Side-chain changes in a nanobody against a Pam3 gp18 domain protein

The target was a cyanophage baseplate Pam3 plug gp18 domain-containing protein from Alphaproteobacteria, possibly a single domain of it. Its site was a largely hydrophobic face of strands and loops, with charged residues nearby.

Target sequence: MIEIPVIDAPDQELSVVLSDRRCTFRLRYNQTSDRWAFDLALDDQPVLCGRRIVVGRDLFEGLGLGLGILFALGGDDPGRDAFTTGSVRLYHAGLADVAVLSP

Starting nanobody: QVQLQESGGGLVQAGGSLRLSCAASGRLFILFDMGWYRQAPGKERELVATISPLGNTNYADSVRGRFTIARDNAKNTVYLQMNSLNPEDTAVYYCNARLSVESTGRVYDYWGQGTQVTVSS

The predicted pose of the binder on its target:
Amino acid sequence: MIEIPVIDAPDQELSVVLSDRRCTFRLRYNQTSDRWAFDLALDDQPVLCGRRIVVGRDLFEGLGLGLGILFALGGDDPGRDAFTTGSVRLYHAGLADVAVLSP
Amino acid sequence: QVQLQESGGGLVQAGGSLRLSCAASGRLFILFDMGWYRQAPGKERELVATISPLGNTNYADSVRGRFTIARDNAKNTVYLQMNSLNPEDTAVYYCNARLSVESTGRVYDYWGQGTQVTVSS
């Protein structure tokens, strides 16, 4: 599995290859909720808008896209500085990553 | 946050059987090494059994051949089938979930609240 690099910007866009697909994330911090959300595009096609990042859940849940598992781990759902301080980290696990976790 | 809820404990006569269950929150269950530990009064918590995401199992010598660990990824649940119970199996049984992220070196470790198993003679 890999860590998704979140930078210190309240609105950011990054592209990464996950499970052999080009994924474009737009990450936005919401001041009112003190929480992050993301949009996802696959091969430039939008597939998800405004999904809130919560810890301990599959953030790809319900999409049926075969992309593996996107998830955040930490003590609480991420506030503004959680990713830059490392109190919350964002990860992706594919099928091969599940096999690596085995031993 | 990852939450674990044990069930299935209770009082049973020696030679009897119990099945413990541990329900985990969310789909992350499939990424975790799952395990059962137990702690008898006045003793240290000890490993009972583990099961990897791919189904590889490990057992303490004291329970090998009597206990079986299994996981149901569709239900986010791990089970401990305990057969041929004896009074020495009396303990609080704890569910454990562990994820080691080798790329970062971080280890995430979660525990349930425990369920009492009492074996009477």

All structures and binding effects described here were computed, not measured. Numbering runs sequentially along each chain rather than by an antibody scheme, and residues belong to the binder unless marked as the target's. Each step altered the incumbent, the best design up to that point, and was compared with it.

Step 1. S100G/Y110L changed two CDR3 residues: S100 had no steady contact, and Y110 grazed target L73. The variant's predicted affinity appeared far lower than the incumbent's. No reliable pose emerged. The slim contacts did not explain this, though glycine may have loosened the loop.

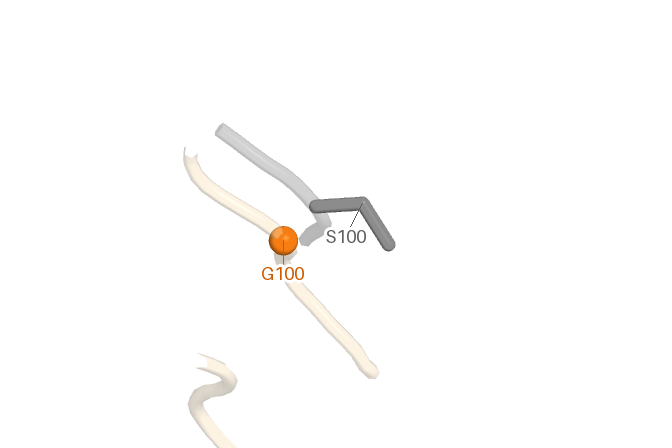
S100G, with no target residue near enough to draw; close-ups show old side chains in gray, new ones in orange and target residues in blue. Here and below, any dashes link polar atoms that lie close in one sampled model; the text goes by what most predictions agree on, which may be fewer bonds.

Step 2. S100V/Y110Q revisited the same serine and tyrosine. This pair weakened predicted affinity. Neither new residue held a contact, although Q1 gained a hydrogen bond to the backbone of target G74. Both steps had removed Y110, suggesting a supporting role for it, but neither isolated it.

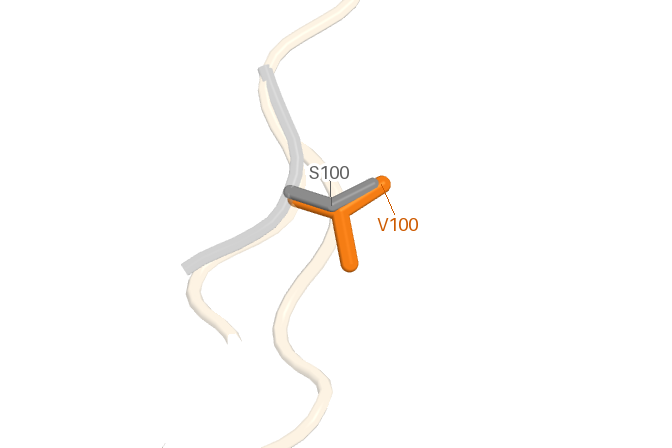
S100V, with no target residue within drawing range.

Step 3. L31M/S52A/R106G replaced a CDR1 leucine packed on target I69, F71 and A93, a CDR2 serine without steady contacts, and a CDR3 arginine lying against the like-charged target R89. The set amounted to a large downgrade in predicted binding. The complex could not be modelled confidently. Disturbing L31's hydrophobic fit was one plausible cause among three changes.

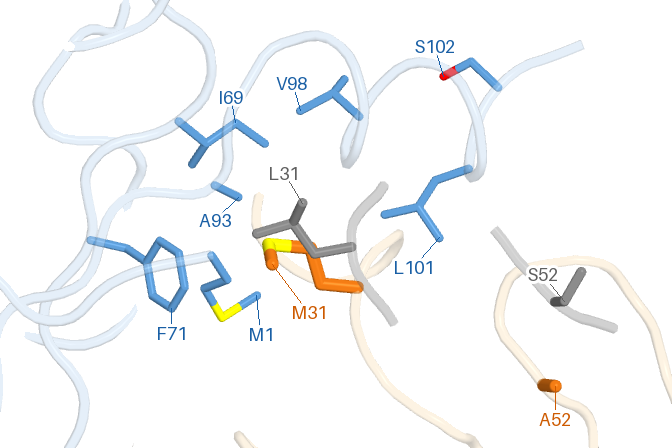
L31M and S52A, with target residues including I69, F71, A93 and S102.

Step 4. L99D changed a CDR3 leucine that rested on target F71. The variant was predicted to lose much affinity. It found no dependable pose, probably because a carboxylate gives up water at great cost and gains little against a nonpolar surface.

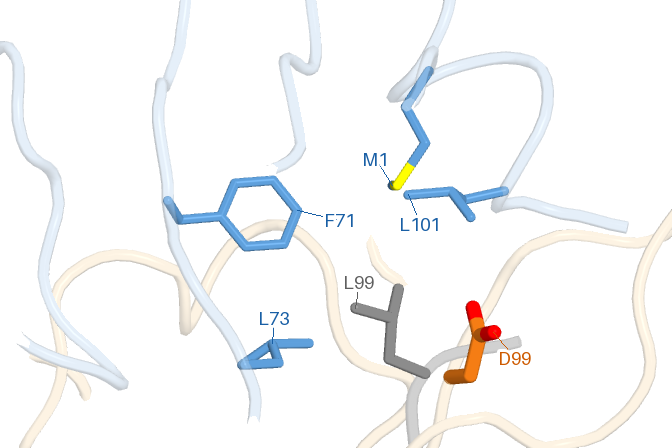
L99D laid onto the incumbent's pose, with target M1, F71, L73 and L101.

Step 5. S52N altered only the CDR2 serine, which had no lasting contact. Relative to the incumbent, modelled affinity was neither clearly raised nor lowered. Asparagine made no steady contact either, while I30 picked up target V98. The position seemed to tolerate this polar swap, and the starting design remained the incumbent.

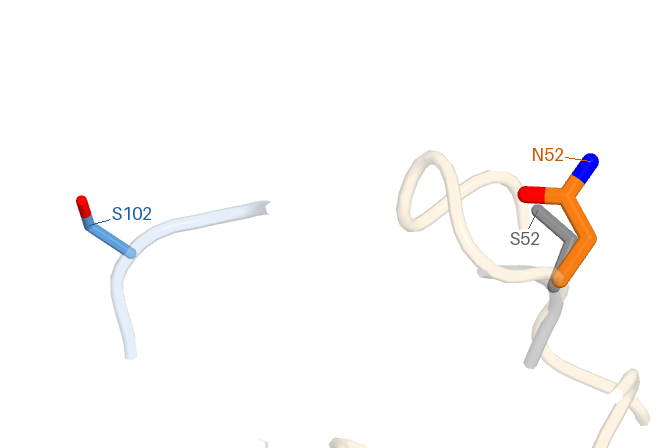
S52N beside target S102.

Step 6. L54R/S103P replaced a CDR2 leucine packed on target A99 and a CDR3 serine hydrogen-bonded to the backbone of target M1. The computed verdict was stabilizing for binding, and both changes were carried forward. R54 packed on target V100, I30 reached target L101, and Q1 added contacts with target V55 and G75. P103 held no contact, and V101 left target M1. Arginine's long aliphatic stem may have suited the target's C-terminal stretch, although the two changes could not be separated.

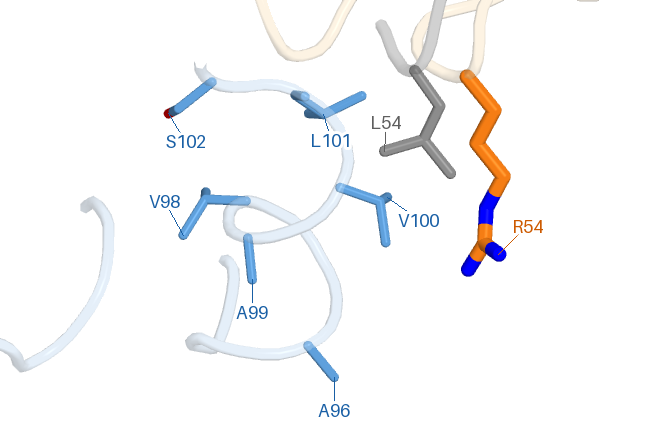
L54R with target A96 and V98 through S102.

Step 7. L28Y/R106Y put tyrosines in place of the CDR1 leucine on target G56, R57 and F71 and the arginine against target R89. Predicted affinity came out far below the incumbent's. No trustworthy pose remained. A large ring may have crowded position 28, though Y106 could also have been responsible.

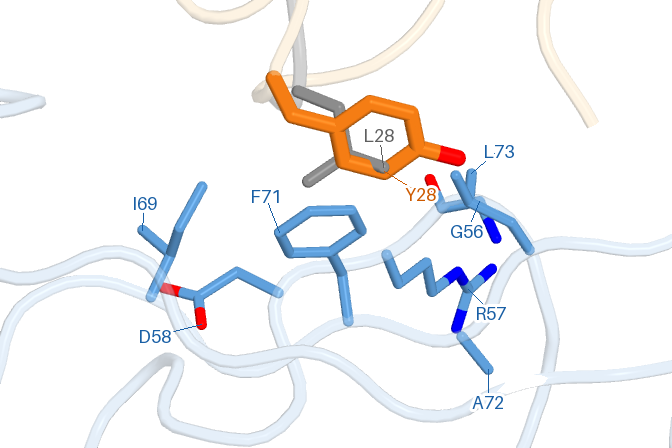
L28Y with target residues including G56, R57, F71 and L73.

Step 8. R27E/Y108W/Y110A changed three residues. R27, in CDR1, had no steady contact in this incumbent; Y108, in CDR3, packed on target L73 and Y91 and hydrogen-bonded to the latter; Y110 brushed target L73. Together the changes sharply weakened predicted affinity. E27 formed a salt bridge with target R57 and a hydrogen bond to the backbone of target D58, but sat near the like-charged target E61. W108 and A110 held no contacts, and Q1 lost its grip. The new salt bridge apparently could not repay these losses.

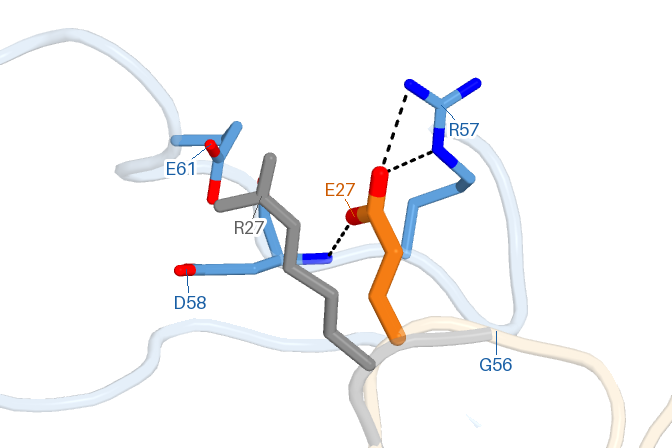
R27E with target G56, R57, D58 and E61.

Step 9. P53L replaced a CDR2 proline that lay on target L101. It counted as an upgrade to predicted binding and joined the incumbent. L53 packed on target V98 and A99, as did I30, which also formed a backbone-to-backbone hydrogen bond with target A99. A few contacts elsewhere lapsed, including L31's with target A93. Leucine's reach, or release from proline's rigid ring, probably improved the fit to this nonpolar segment.

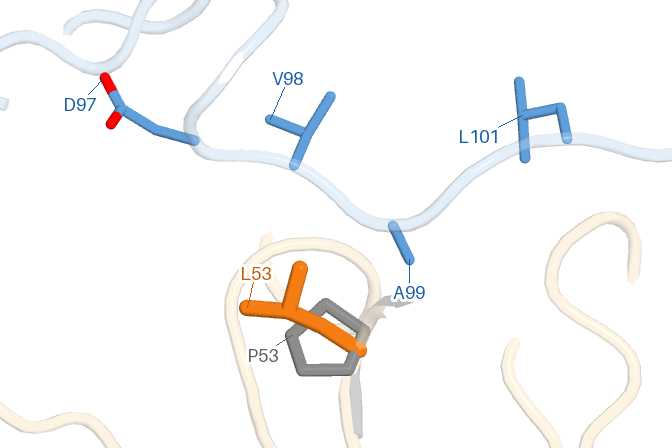
P53L with target D97, V98, A99 and L101.

Step 10. G26K added a side chain at a CDR1 glycine with no steady contact. The variant was expected to shed much of the incumbent's affinity. K26 found no partner. R27 lost a salt bridge it had in this incumbent with target D58, I30 lost its packing on target A99, and framework N73 lost a hydrogen bond to the backbone of target V100. In this setting, lysine may have shifted CDR1 without gaining anything in return.

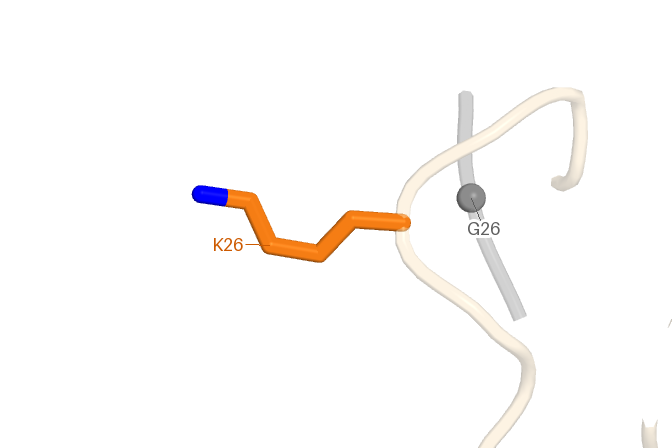
G26K, with no target residue close enough to show.

Step 11. L28S/R106S substituted serines for the leucine on target G56, R57 and F71 and the arginine against target R89. Against the incumbent, computed affinity was greatly lowered. The pose became uncertain. Serine may have offered too little nonpolar surface at position 28, but again position 106 had changed too.

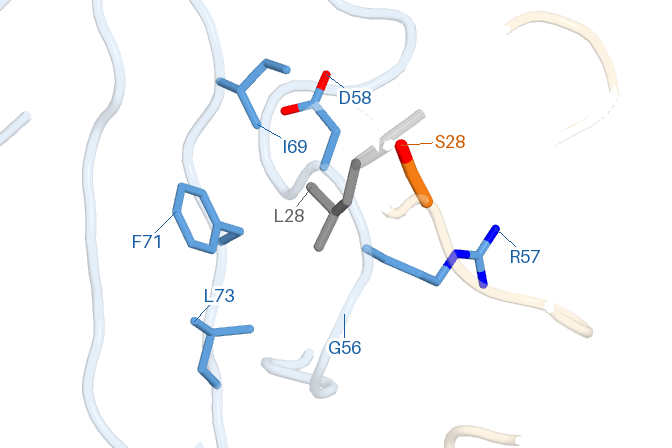
L28S with target residues including G56, R57, I69 and F71.

Step 12. L53N/R54Q replaced the leucine on target V98 and A99 and the arginine, which by then hydrogen-bonded to the backbone of target A96 and V98. The prediction classed the pair as destabilizing for binding. N53 lay on target L101 and Q54 on target V100, while I30 lost its hold on target A99 and N73 its hydrogen bond. The amides seemingly matched neither leucine's packing nor arginine's reach.

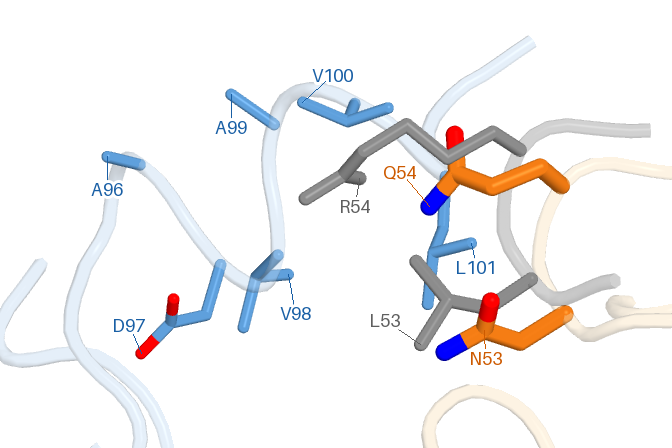
L53N and R54Q with target A96 through L101.

Step 13. P103S/R106E restored the original serine in place of a proline with no steady contact, and reversed the charge lying against target R89. The variant's affinity was predicted to be higher, and it became the incumbent. E106 kept the packing on target R89 and formed a salt bridge with it. S103 only skimmed target M1, and T104 gained packing on target E3. Turning repulsion into attraction was the likeliest reason, although R106E was not tested alone.

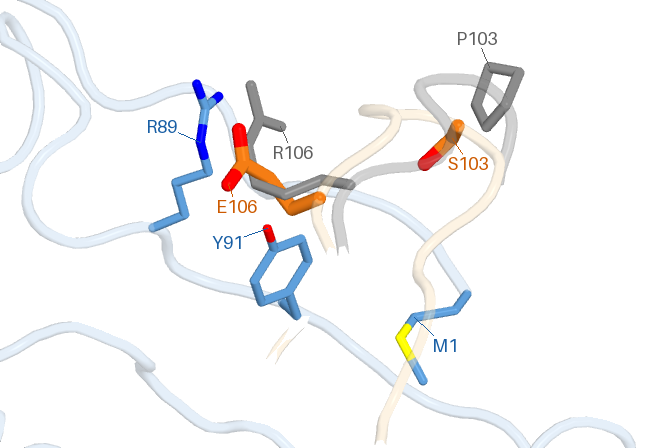
R106E and P103S with target M1, R89 and Y91.

Step 14. L28V shortened the leucine on target G56, R57 and F71. The change reduced modelled affinity. V28 kept target G56 and F71 but not R57. Q1 lost both its hydrogen bonds and I30 left target V98, although L31 and L53 each gained a contact. Valine may have been too short for the site in this pose.

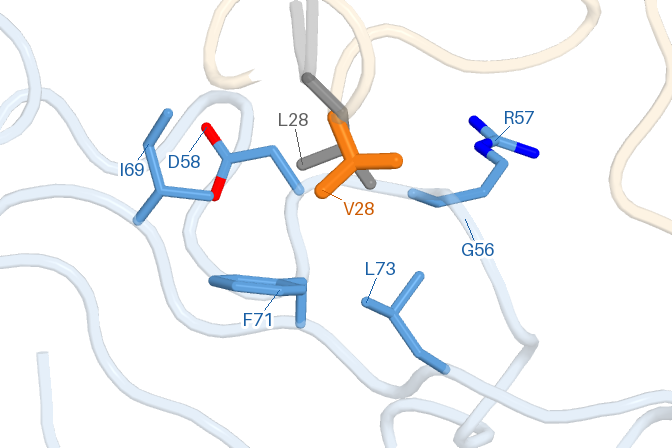
L28V with target residues including G56, R57 and F71.

Step 15. L53P/L99A changed two leucines, L53 then resting on target A99 and L99 on target M1 and F71. This was a major downgrade in computed binding. P53 held no contact and A99 merely grazed target L73, while I30 and R54 lost backbone hydrogen bonds to the target. Despite some new packing elsewhere, two hydrophobic anchors had gone, and both losses probably mattered.

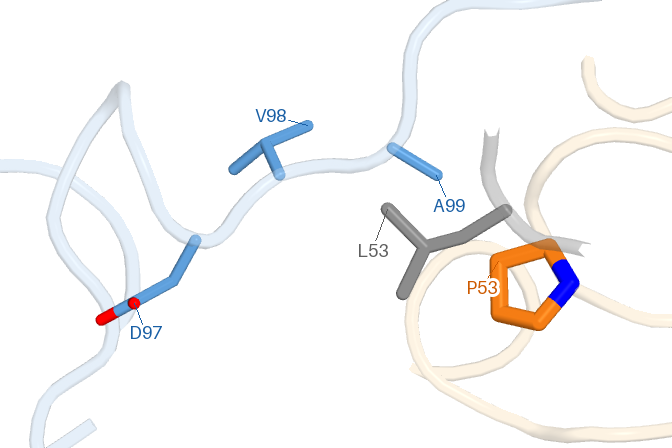
L53P with target D97, V98 and A99.

Step 16. L99F enlarged the leucine on target M1 and F71. The variant was predicted to give up a great deal of affinity. F99 kept both partners and added target L73, and other residues gained packing. However, I30 lost target I69 and its backbone bond to target A99, and Q1 lost its bond to target G75. The ring probably pushed the binder out of its fit, so added contact did not mean better contact.

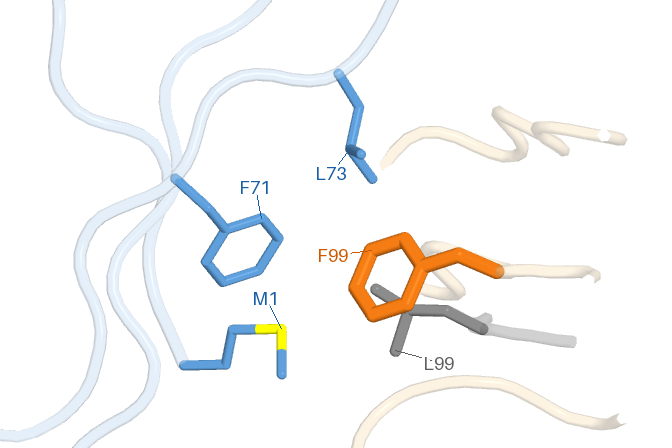
L99F with target M1, F71 and L73.

Step 17. R27V/L99W replaced an arginine without steady contacts and the same leucine on target M1 and F71. Expected affinity fell far below the incumbent's. No credible pose was found. Excess bulk at position 99 would agree with the phenylalanine result, though V27 may have contributed.

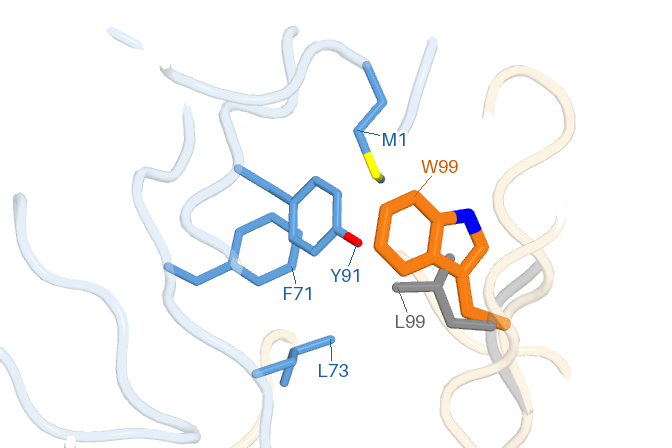
L99W laid onto the incumbent's pose, with target M1, F71, L73 and Y91.

Step 18. G26K/L28V/S100D changed a glycine and a serine, neither in steady contact, and the leucine on target G56, R57 and F71. The set was computed to stabilize binding and was kept. The pose shifted. K26 packed on target G56, while V28 formed a backbone-to-backbone hydrogen bond with that glycine and packed on it and on target F71 and L73. L31 gained target A93 and L101, and F32 gained target L73; Q1 lost its hydrogen bonds and I30 left target I69. G26K and L28V had each lowered predicted affinity alone, so their value probably depended on the new pose. D100 had no steady contact, and its role remained unresolved.

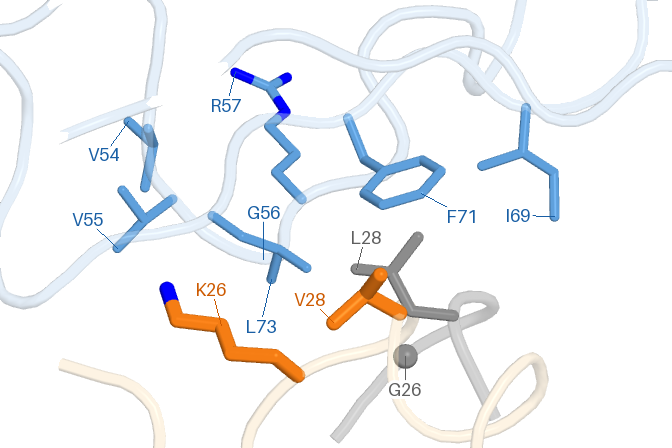
L28V and G26K with target residues including V55, G56, F71 and L73.

The design from step 18 was the best overall. It differed from the start by G26K/L28V/P53L/L54R/S100D/R106E and had a confidently modelled interface and far stronger predicted binding.

Final nanobody: QVQLQESGGGLVQAGGSLRLSCAASKRVFILFDMGWYRQAPGKERELVATISLRGNTNYADSVRGRFTIARDNAKNTVYLQMNSLNPEDTAVYYCNARLDVESTGEVYDYWGQGTQVTVSS

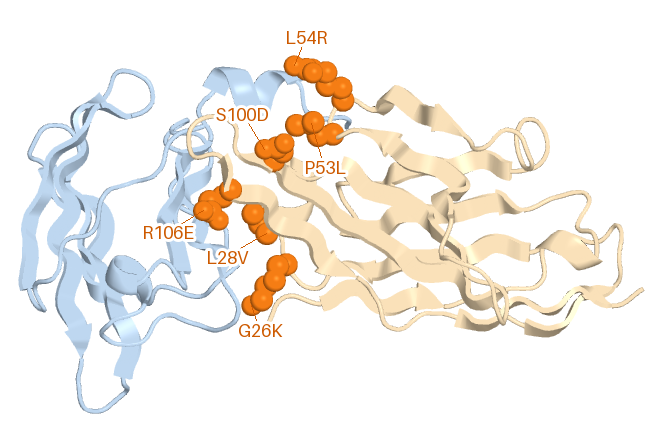
The final complex, with the target in pale blue, the binder in pale orange and side chains that differ from the start as orange spheres.

The predictions favored closely fitted aliphatic side chains around target F71: L31, L99, and leucine or valine at position 28, with valine preferred only alongside K26 and D100. The target's C-terminal stretch was best served by leucine at 53 and arginine at 54, supported by I30 and framework R71 and N73. In CDR3, the favored design had glutamate at 106 opposite target R89, tyrosine at 108 on target L73 and Y91, and V101 and S103 at target M1.

The predictions argued against an acidic, tiny or aromatic residue at 99 and against proline at 53. More tentatively, because these came only in combinations, they disfavored serine or tyrosine at 28, amides at 53 and 54, a positive charge facing target R89, and replacing Y108 or Y110.